# Side-chain replacements in a minibinder for a DUF3108 protein

The target is a DUF3108 domain-containing protein from Alcanivoracaceae, possibly a single domain of it.

Target sequence: MQIRARNMLGEIRETTRFSWTEECLPQSLYYGNYRRGLGRERQATLTLDQRTGLATLTRNGEFSREFEIDADTTDILSQTLALQCLLQRGESGATTLDVASERRREPMTYQRLGEERVRTAAGRFNAVKLERVRDDDSGRRTLLWFAPELDYTLVRMIQDNGDDEYELELKRR

Starting binder sequence: MSEEVEVTLIAEIDEDGKVIFTLTVTKPADAAPINVAVVHPDDLEEVAELAEEGKYRAVLDFSAESPDGLVWVLRKR

Computed backbone of the complex, before any changes:
Amino acid sequence: MQIRARNMLGEIRETTRFSWTEECLPQSLYYGNYRRGLGRERQATLTLDQRTGLATLTRNGEFSREFEIDADTTDILSQTLALQCLLQRGESGATTLDVASERRREPMTYQRLGEERVRTAAGRFNAVKLERVRDDDSGRRTLLWFAPELDYTLVRMIQDNGDDEYELELKRR
Amino acid sequence: MSEEVEVTLIAEIDEDGKVIFTLTVTKPADAAPINVAVVHPDDLEEVAELAEEGKYRAVLDFSAESPDGLVWVLRKR
């Protein structure tokens, strides 16, 4: 880890801890989220106990809730590794992940939209394009591109919130 | 035996509004590489809000400290 000696206006720290199943899917064991900035500070932690089949959510150091999980339950952060694994295994059509968040356990569905050529700072790739299927009226879109030639590494992601649009792209491999 | 992996993503916003992501991976030496940047769309919004409230245009760059060496760049469009 590189140590930095700058003044900081804010910080977001997210941590996932997981074990691999034999099928390359992450089995989440822990998810933590810490956020600080502009006079605000919050944290949430989620412990996923596979012995009991229960996840425990703690917010700002205090118990918040408990809910059931399954052996293949991911968290917000490790779900991208699950998508990569399912694409490597040849999954087509819609894929639904069981995701534990700092609010609740919920299904998150991604639909394969096909393949297309993607230009990034790291090069040009043929990539499988996924879109999150939403059943809300938010107008939000989440798109992900995974490149088969890089073992389905994520090479591009777009979060379109209507007013704002954010893009992640691979810069160096 | 299942081997555990821990991935930590840190986004820091300095006084100039520059956002730096650092990815830290702790895993057994013989475990498979982690070749995926783990970024959630909801975090992109929060990072952008902090940068905008600081009245700076964010320049986003991921720094990977894992042995896998991948670097992604994030920008508001």

All structures and changes in binding described here are computed predictions, not measurements.

## Design 1

The binder's lysine 18 is changed to leucine and glutamate 65 to glycine, and the modelled interaction gets weaker than in the starting template. Neither strand residue has a firm target contact before or after. The cost may be indirect, since glycine tends to destabilize strands and binder Glu45 loses its hydrogen bond to target Asn161.

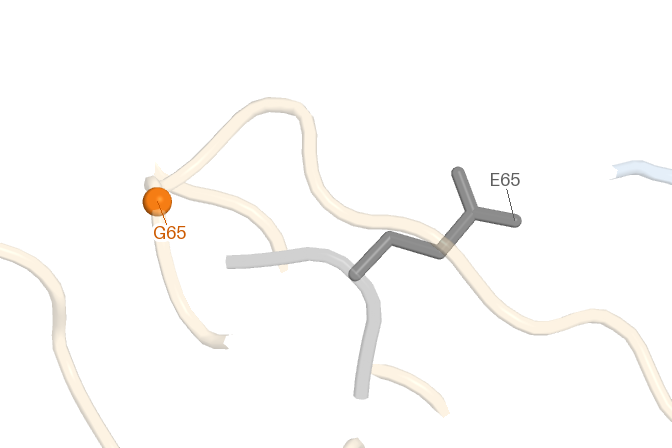
Glutamate 65 to glycine, with the old binder overlaid on the new pose and no target residue near enough to draw; close-ups show old side chains gray, new ones orange and target residues blue. Here and below, any dashes link polar atoms that lie close in one sampled model; some don't hold up in repeat predictions, and the text doesn't count them.

## Design 2

Changing isoleucine 13 to valine and valine 73 to arginine strengthens the modelled interaction. In the first strand, Val13 keeps the backbone hydrogen bonds to target Leu9 and Gly10. In the fourth, Arg73 takes over a salt bridge to target Glu169 from binder Arg75, so the contacts offer no clear reason for the gain. Both replacements enter the template.

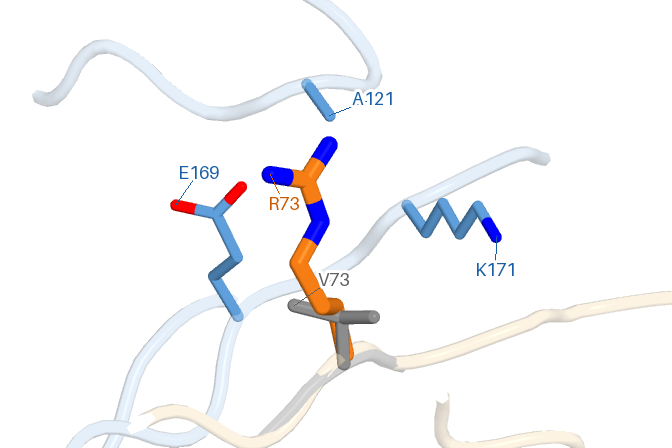
Valine 73 to arginine, with target Glu169 and Lys171.

## Design 3

With glutamate 4 to isoleucine, aspartate 43 to phenylalanine and glutamate 46 to lysine, the design ranks higher. Ile4 trades a salt bridge to target Arg17 for packing against it. On the helix, Asp43 sat near the like charge of target Glu14; Phe43 instead lies against target Ile12, Arg13 and Glu14.

Lys46 pairs with that same glutamate. The old helix salt bridges to target Arg35 and Arg42 disappear, although binder Glu53 picks up Arg35. Turning repulsion into attraction plausibly helps, but no single replacement can be credited. All three are carried forward.

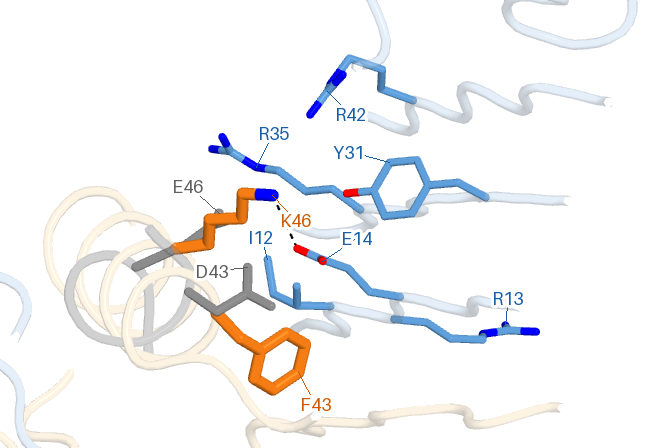
Aspartate 43 to phenylalanine and glutamate 46 to lysine, with target Ile12, Arg13, Glu14, Arg35 and Arg42.

## Design 4

Isoleucine 4 to methionine, valine 13 to glutamine and glutamate 45 to tryptophan together rank below the template. Met4 preserves the packing, but Gln13 loses backbone bonding to target Leu9. On the helix, Trp45 touches target Arg140 and Asn161 without the glutamate's salt bridge and hydrogen bond, probably a poor exchange at this polar site.

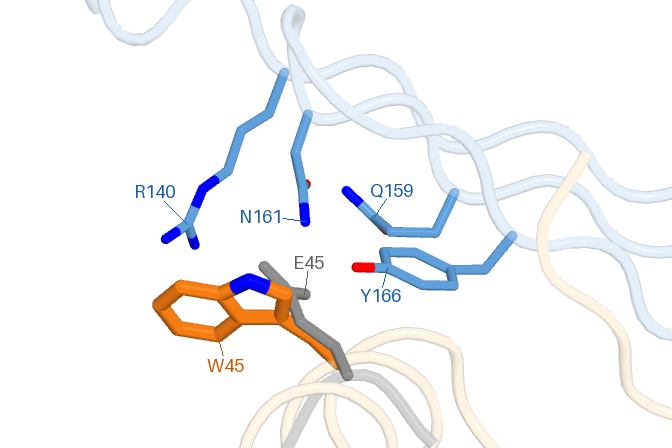
Glutamate 45 to tryptophan, with target Arg140, Gln159, Asn161 and Tyr166.

## Design 5

When leucine 9 goes to phenylalanine and isoleucine 20 to proline, the modelled interaction weakens. Phe9 retains the backbone bond to target Glu14, and Ile20 had only grazed target Met8. Proline lacks an amide hydrogen and may disturb the binder's second strand.

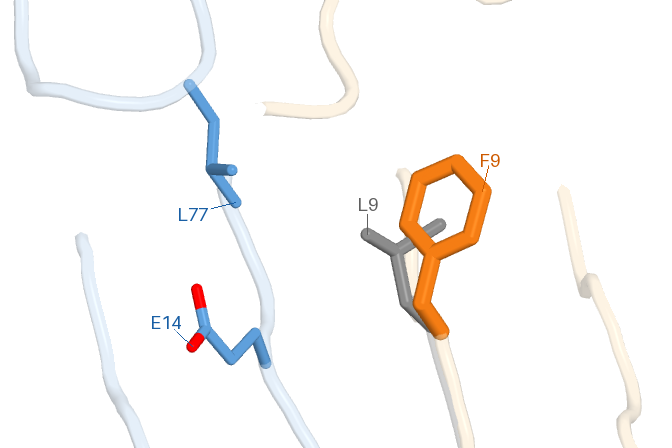
Leucine 9 to phenylalanine, with target Glu14 and Leu77.

## Design 6

This design takes isoleucine 34 to arginine, histidine 40 to asparagine and aspartate 42 to glutamate, and its rank is essentially unchanged. Arg34 reaches from a loop to target Trp20 and the backbone of Glu23. Asn40 leaves target Met157 to hydrogen-bond with Glu14, while Glu42 loses the aspartate's salt bridge to target Arg140. Gains and losses may cancel, and the template stays.

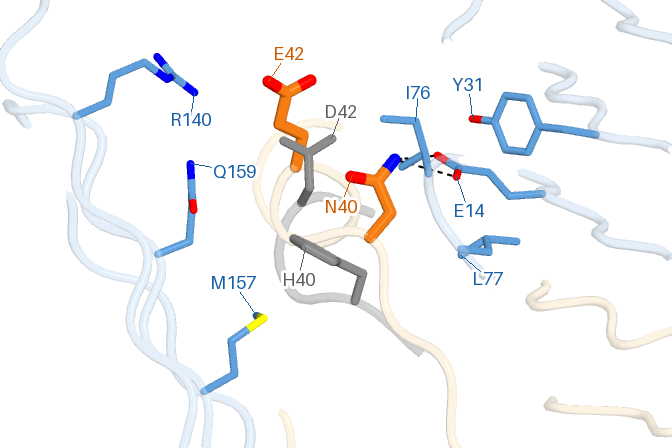
Histidine 40 to asparagine and aspartate 42 to glutamate, with target Glu14, Ile76, Arg140 and Met157.

## Design 7

Replacements of valine 5 to alanine and phenylalanine 43 to isoleucine lower the ranking. Ala5 still bonds to and touches target Phe18, but offers less nonpolar surface and suits a strand less well. Ile43 keeps contact with target Glu14 while losing Ile12 and Arg13. Either change could be responsible.

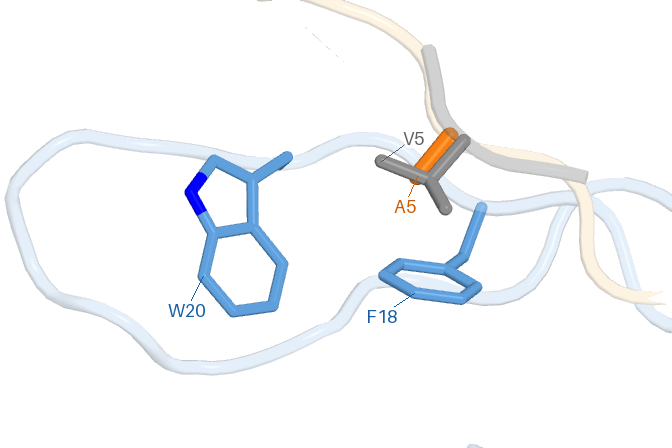
Valine 5 to alanine, with target Phe18 and Trp20.

## Design 8

Glutamate 3 to aspartate with phenylalanine 43 to leucine leaves the modelled interaction about level, and the template is kept. Asp3 exchanges packing on target Trp20 for a backbone hydrogen bond. Leu43 has no lasting target contact, which suggests that the aromatic ring is dispensable and points toward Ala5 as the liability in design 7.

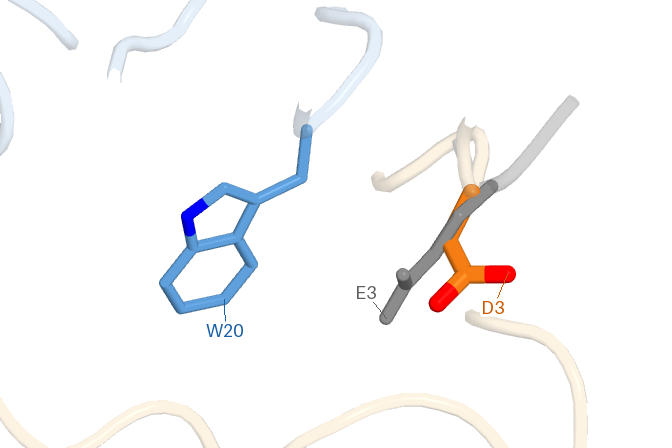
Glutamate 3 to aspartate, with target Trp20.

## Design 9

With leucine 74 to histidine and arginine 75 to proline, the modelled interaction is weaker. Position 74 no longer packs against target Leu168, position 75 loses its backbone bonding and salt bridge to target Glu167, and the binder shifts. Proline cannot donate a backbone hydrogen bond, so it probably interrupts the pairing of the fourth strand.

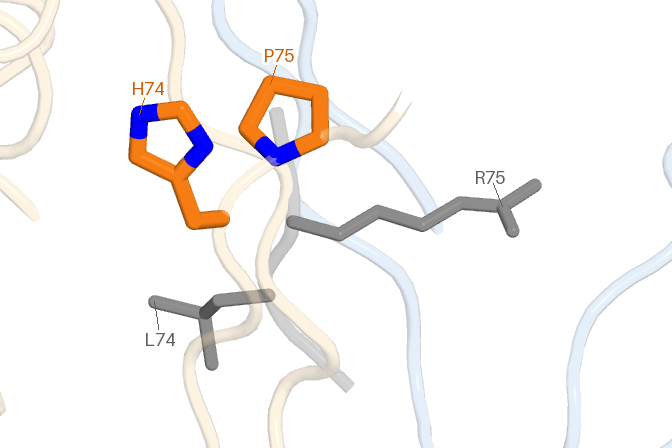
Leucine 74 to histidine and arginine 75 to proline, with the old binder overlaid on the new pose and no target residue near enough to draw.

## Design 10

Alanine 11 to isoleucine and glutamate 15 to aspartate give a lower-ranking design. Ile11 maintains backbone pairing with target Ile12, and loop residue Asp15 gains hydrogen bonds to target Asn7. These local contacts do not explain the decline, though binder Ile10 and Glu45 lose packing on target Glu11 and Tyr166, respectively.

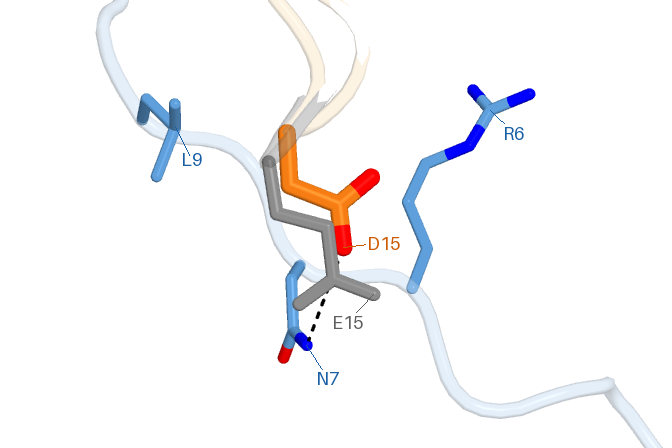
Glutamate 15 to aspartate, with target Arg6, Asn7 and Leu9.

## Design 11

Changing glutamate 6 to threonine, proline 41 to alanine and leucine 74 to phenylalanine barely alters the rank. Thr6 gives up the salt bridge to target Arg17, and Ala41 touches target Gln159 instead of Met157, Tyr166 and Leu168. Phe74 covers target Leu168 as leucine did. The lost contacts seem expendable in this combination, but the template is retained.

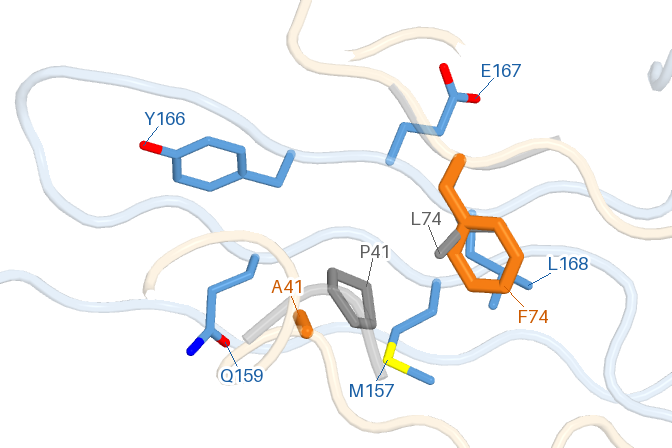
Proline 41 to alanine and leucine 74 to phenylalanine, with target Met157, Gln159, Tyr166 and Leu168.

## Design 12

The modelled interaction becomes much weaker with valine 7 to asparagine, isoleucine 10 to aspartate and leucine 70 to tryptophan. Asn7 keeps its backbone bond to target Thr16. Asp10 gains a salt bridge to target Arg13 but sits near the like charge of Glu11, and Trp70 adds packing on target Leu150 and Thr153. Asparagine and aspartate are poor strand formers, which may outweigh the added contacts.

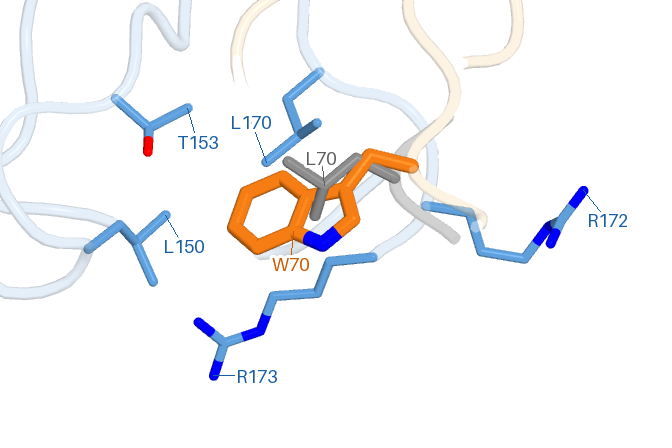
Leucine 70 to tryptophan, with target Leu150, Thr153, Leu170 and Arg173.

## Design 13

Alanine 11 to glutamine, isoleucine 20 to proline and arginine 73 to serine rank far below the template. Gln11 and Ser73 preserve backbone bonds to target Ile12 and Glu169, respectively, but binder Val38 loses its packing on target Leu77 and Leu81. Design 5 also contained Pro20 and lost the Leu77 contact, hinting that this proline distorts the fold.

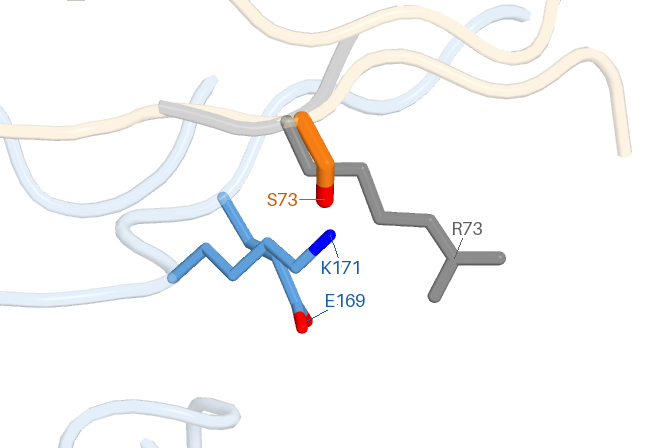
Arginine 73 to serine, with target Glu169 and Lys171.

## Design 14

Leucine 70 to glutamate and tryptophan 72 to tyrosine make the modelled interaction stronger. In the fourth strand, Glu70 still touches target Leu170 but leaves Arg173. Tyr72 preserves the hydrogen bond to the backbone of target Leu154 and the packing along Leu168 to Leu170, and now packs against Leu154 too, as does binder Ala37. The smaller ring may fit this leucine-rich patch more closely, although its effect is not isolated. Both replacements join the template.

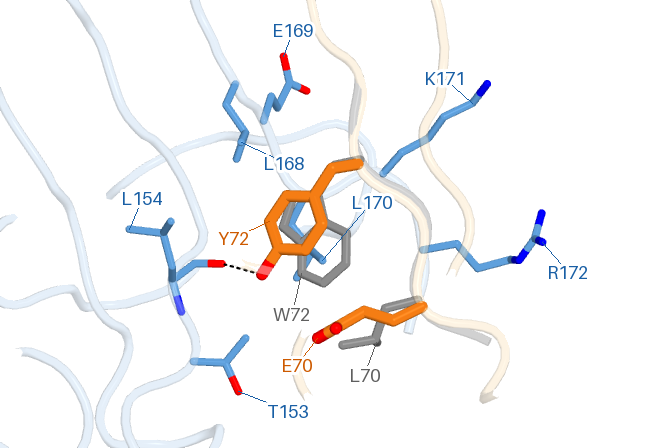
Leucine 70 to glutamate and tryptophan 72 to tyrosine, with target Leu154, Leu168, Glu169 and Leu170.

## Design 15

After serine 2 to alanine and alanine 48 to valine, the ranking falls sharply. Position 2 only brushes target Ser19 and Thr21 either way. Val48 packs on target Tyr166 as alanine did, but binder Pro41 loses that tyrosine and Phe43 loses target Arg13. A branched side chain may crowd the helix at this spot.

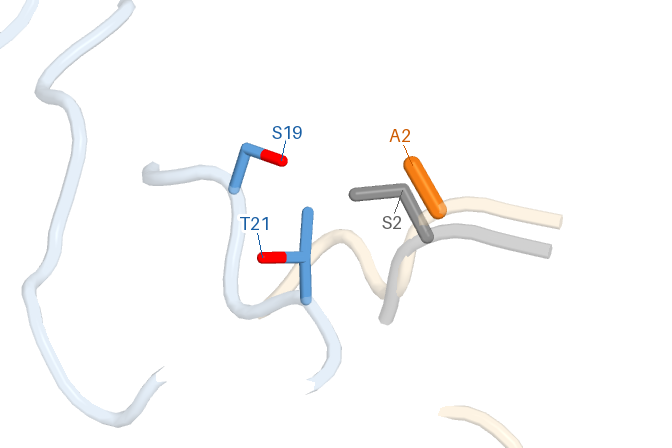
Serine 2 to alanine, with target Ser19 and Thr21.

## Design 16

Glutamate 12 to threonine combined with histidine 40 to asparagine weakens the modelled interaction. Thr12 removes a like-charge pairing with target Glu11 and packs on Met8, while Asn40 again swaps target Met157 for Glu14 and Ile76. Binder Lys46 and Pro41 lose packing on target Glu14 and Tyr166, respectively. Because Asn40 was tolerated in design 6, the cause remains uncertain.

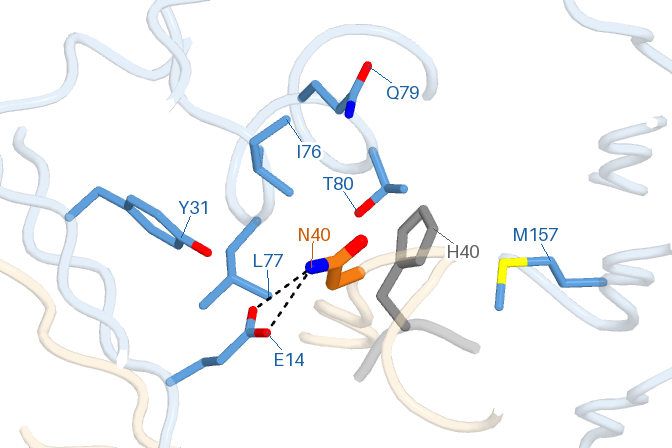
Histidine 40 to asparagine, with target Glu14, Ile76 and Met157.

## Design 17

A design with tyrosine 56 to phenylalanine and arginine 77 to histidine ranks much lower. Loop residue Phe56 gains packing on target Leu9. At the binder's C-terminus, His77 keeps backbone bonding to target Glu165 and hydrogen-bonds to Glu167, but the salt bridges to both vanish. Shorter and mostly uncharged, histidine probably serves this acidic patch poorly.

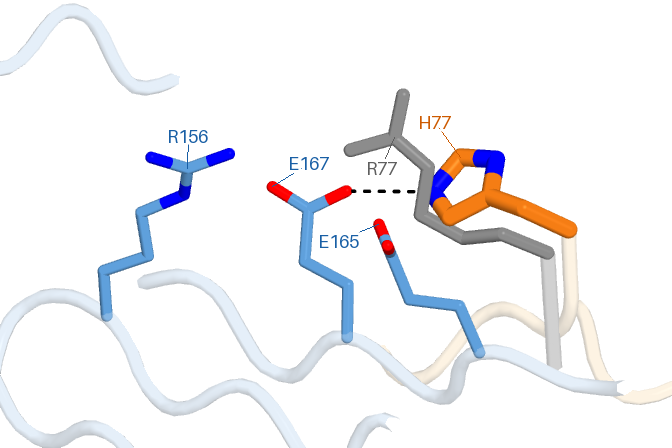
Arginine 77 to histidine, with target Arg156, Glu165 and Glu167.

## Design 18

With isoleucine 34 to arginine and glutamate 45 to aspartate, the modelled interaction gets weaker. Arg34 repeats the contacts tolerated in design 6. Asp45 keeps the salt bridge to target Arg140 and the hydrogen bond to Asn161, but loses the hydrogen bond to Gln159 and the packing on Tyr166. Glutamate's reach therefore appears to matter alongside its charge.

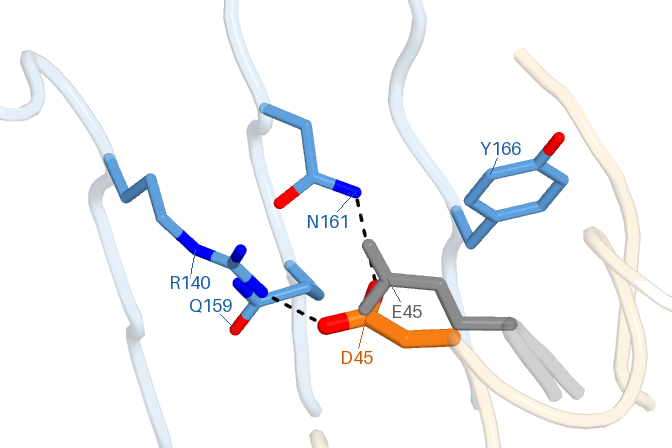
Glutamate 45 to aspartate, with target Arg140, Gln159, Asn161 and Tyr166.

## What the target favors

Design 14, which includes the replacements from designs 2 and 3, is the best overall. It ranks far above the start and has a confidently predicted interface.

Final binder sequence: MSEIVEVTLIAEVDEDGKVIFTLTVTKPADAAPINVAVVHPDFLEKVAELAEEGKYRAVLDFSAESPDGEVYRLRKR

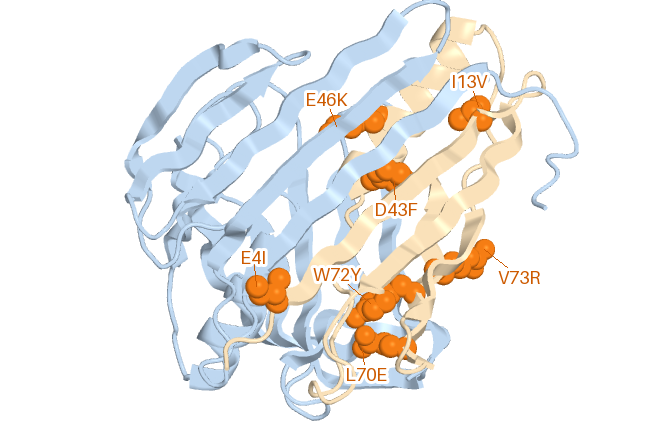
The final complex, with the target pale blue, the binder pale orange and side chains that differ from the start as orange spheres.

The predictions favor a binder that pairs with both exposed strand edges: binder residues 5 to 13 along target Leu9 to Phe18, and binder residues 71 to 77 along target Glu165 to Arg172. Valines at binder positions 5 and 7 and isoleucine at 10 suit the first edge. The second favors Tyr72 against target Leu154, alongside Glu70, with a nonpolar residue at 74 and arginines at 75 and 77 facing target glutamates.

On the binder's helix, the predictions favor glutamate at 45 for target Arg140, Gln159 and Asn161, lysine at 46 for target Glu14, and a small residue at 48 beside target Tyr166. Position 43 tolerates phenylalanine or leucine.

These preferences are inferred from combined replacements. The same comparisons argue against proline or other poor strand formers within the strands, extra bulk at 48, and sacrificing the salt bridges at 45 or 77.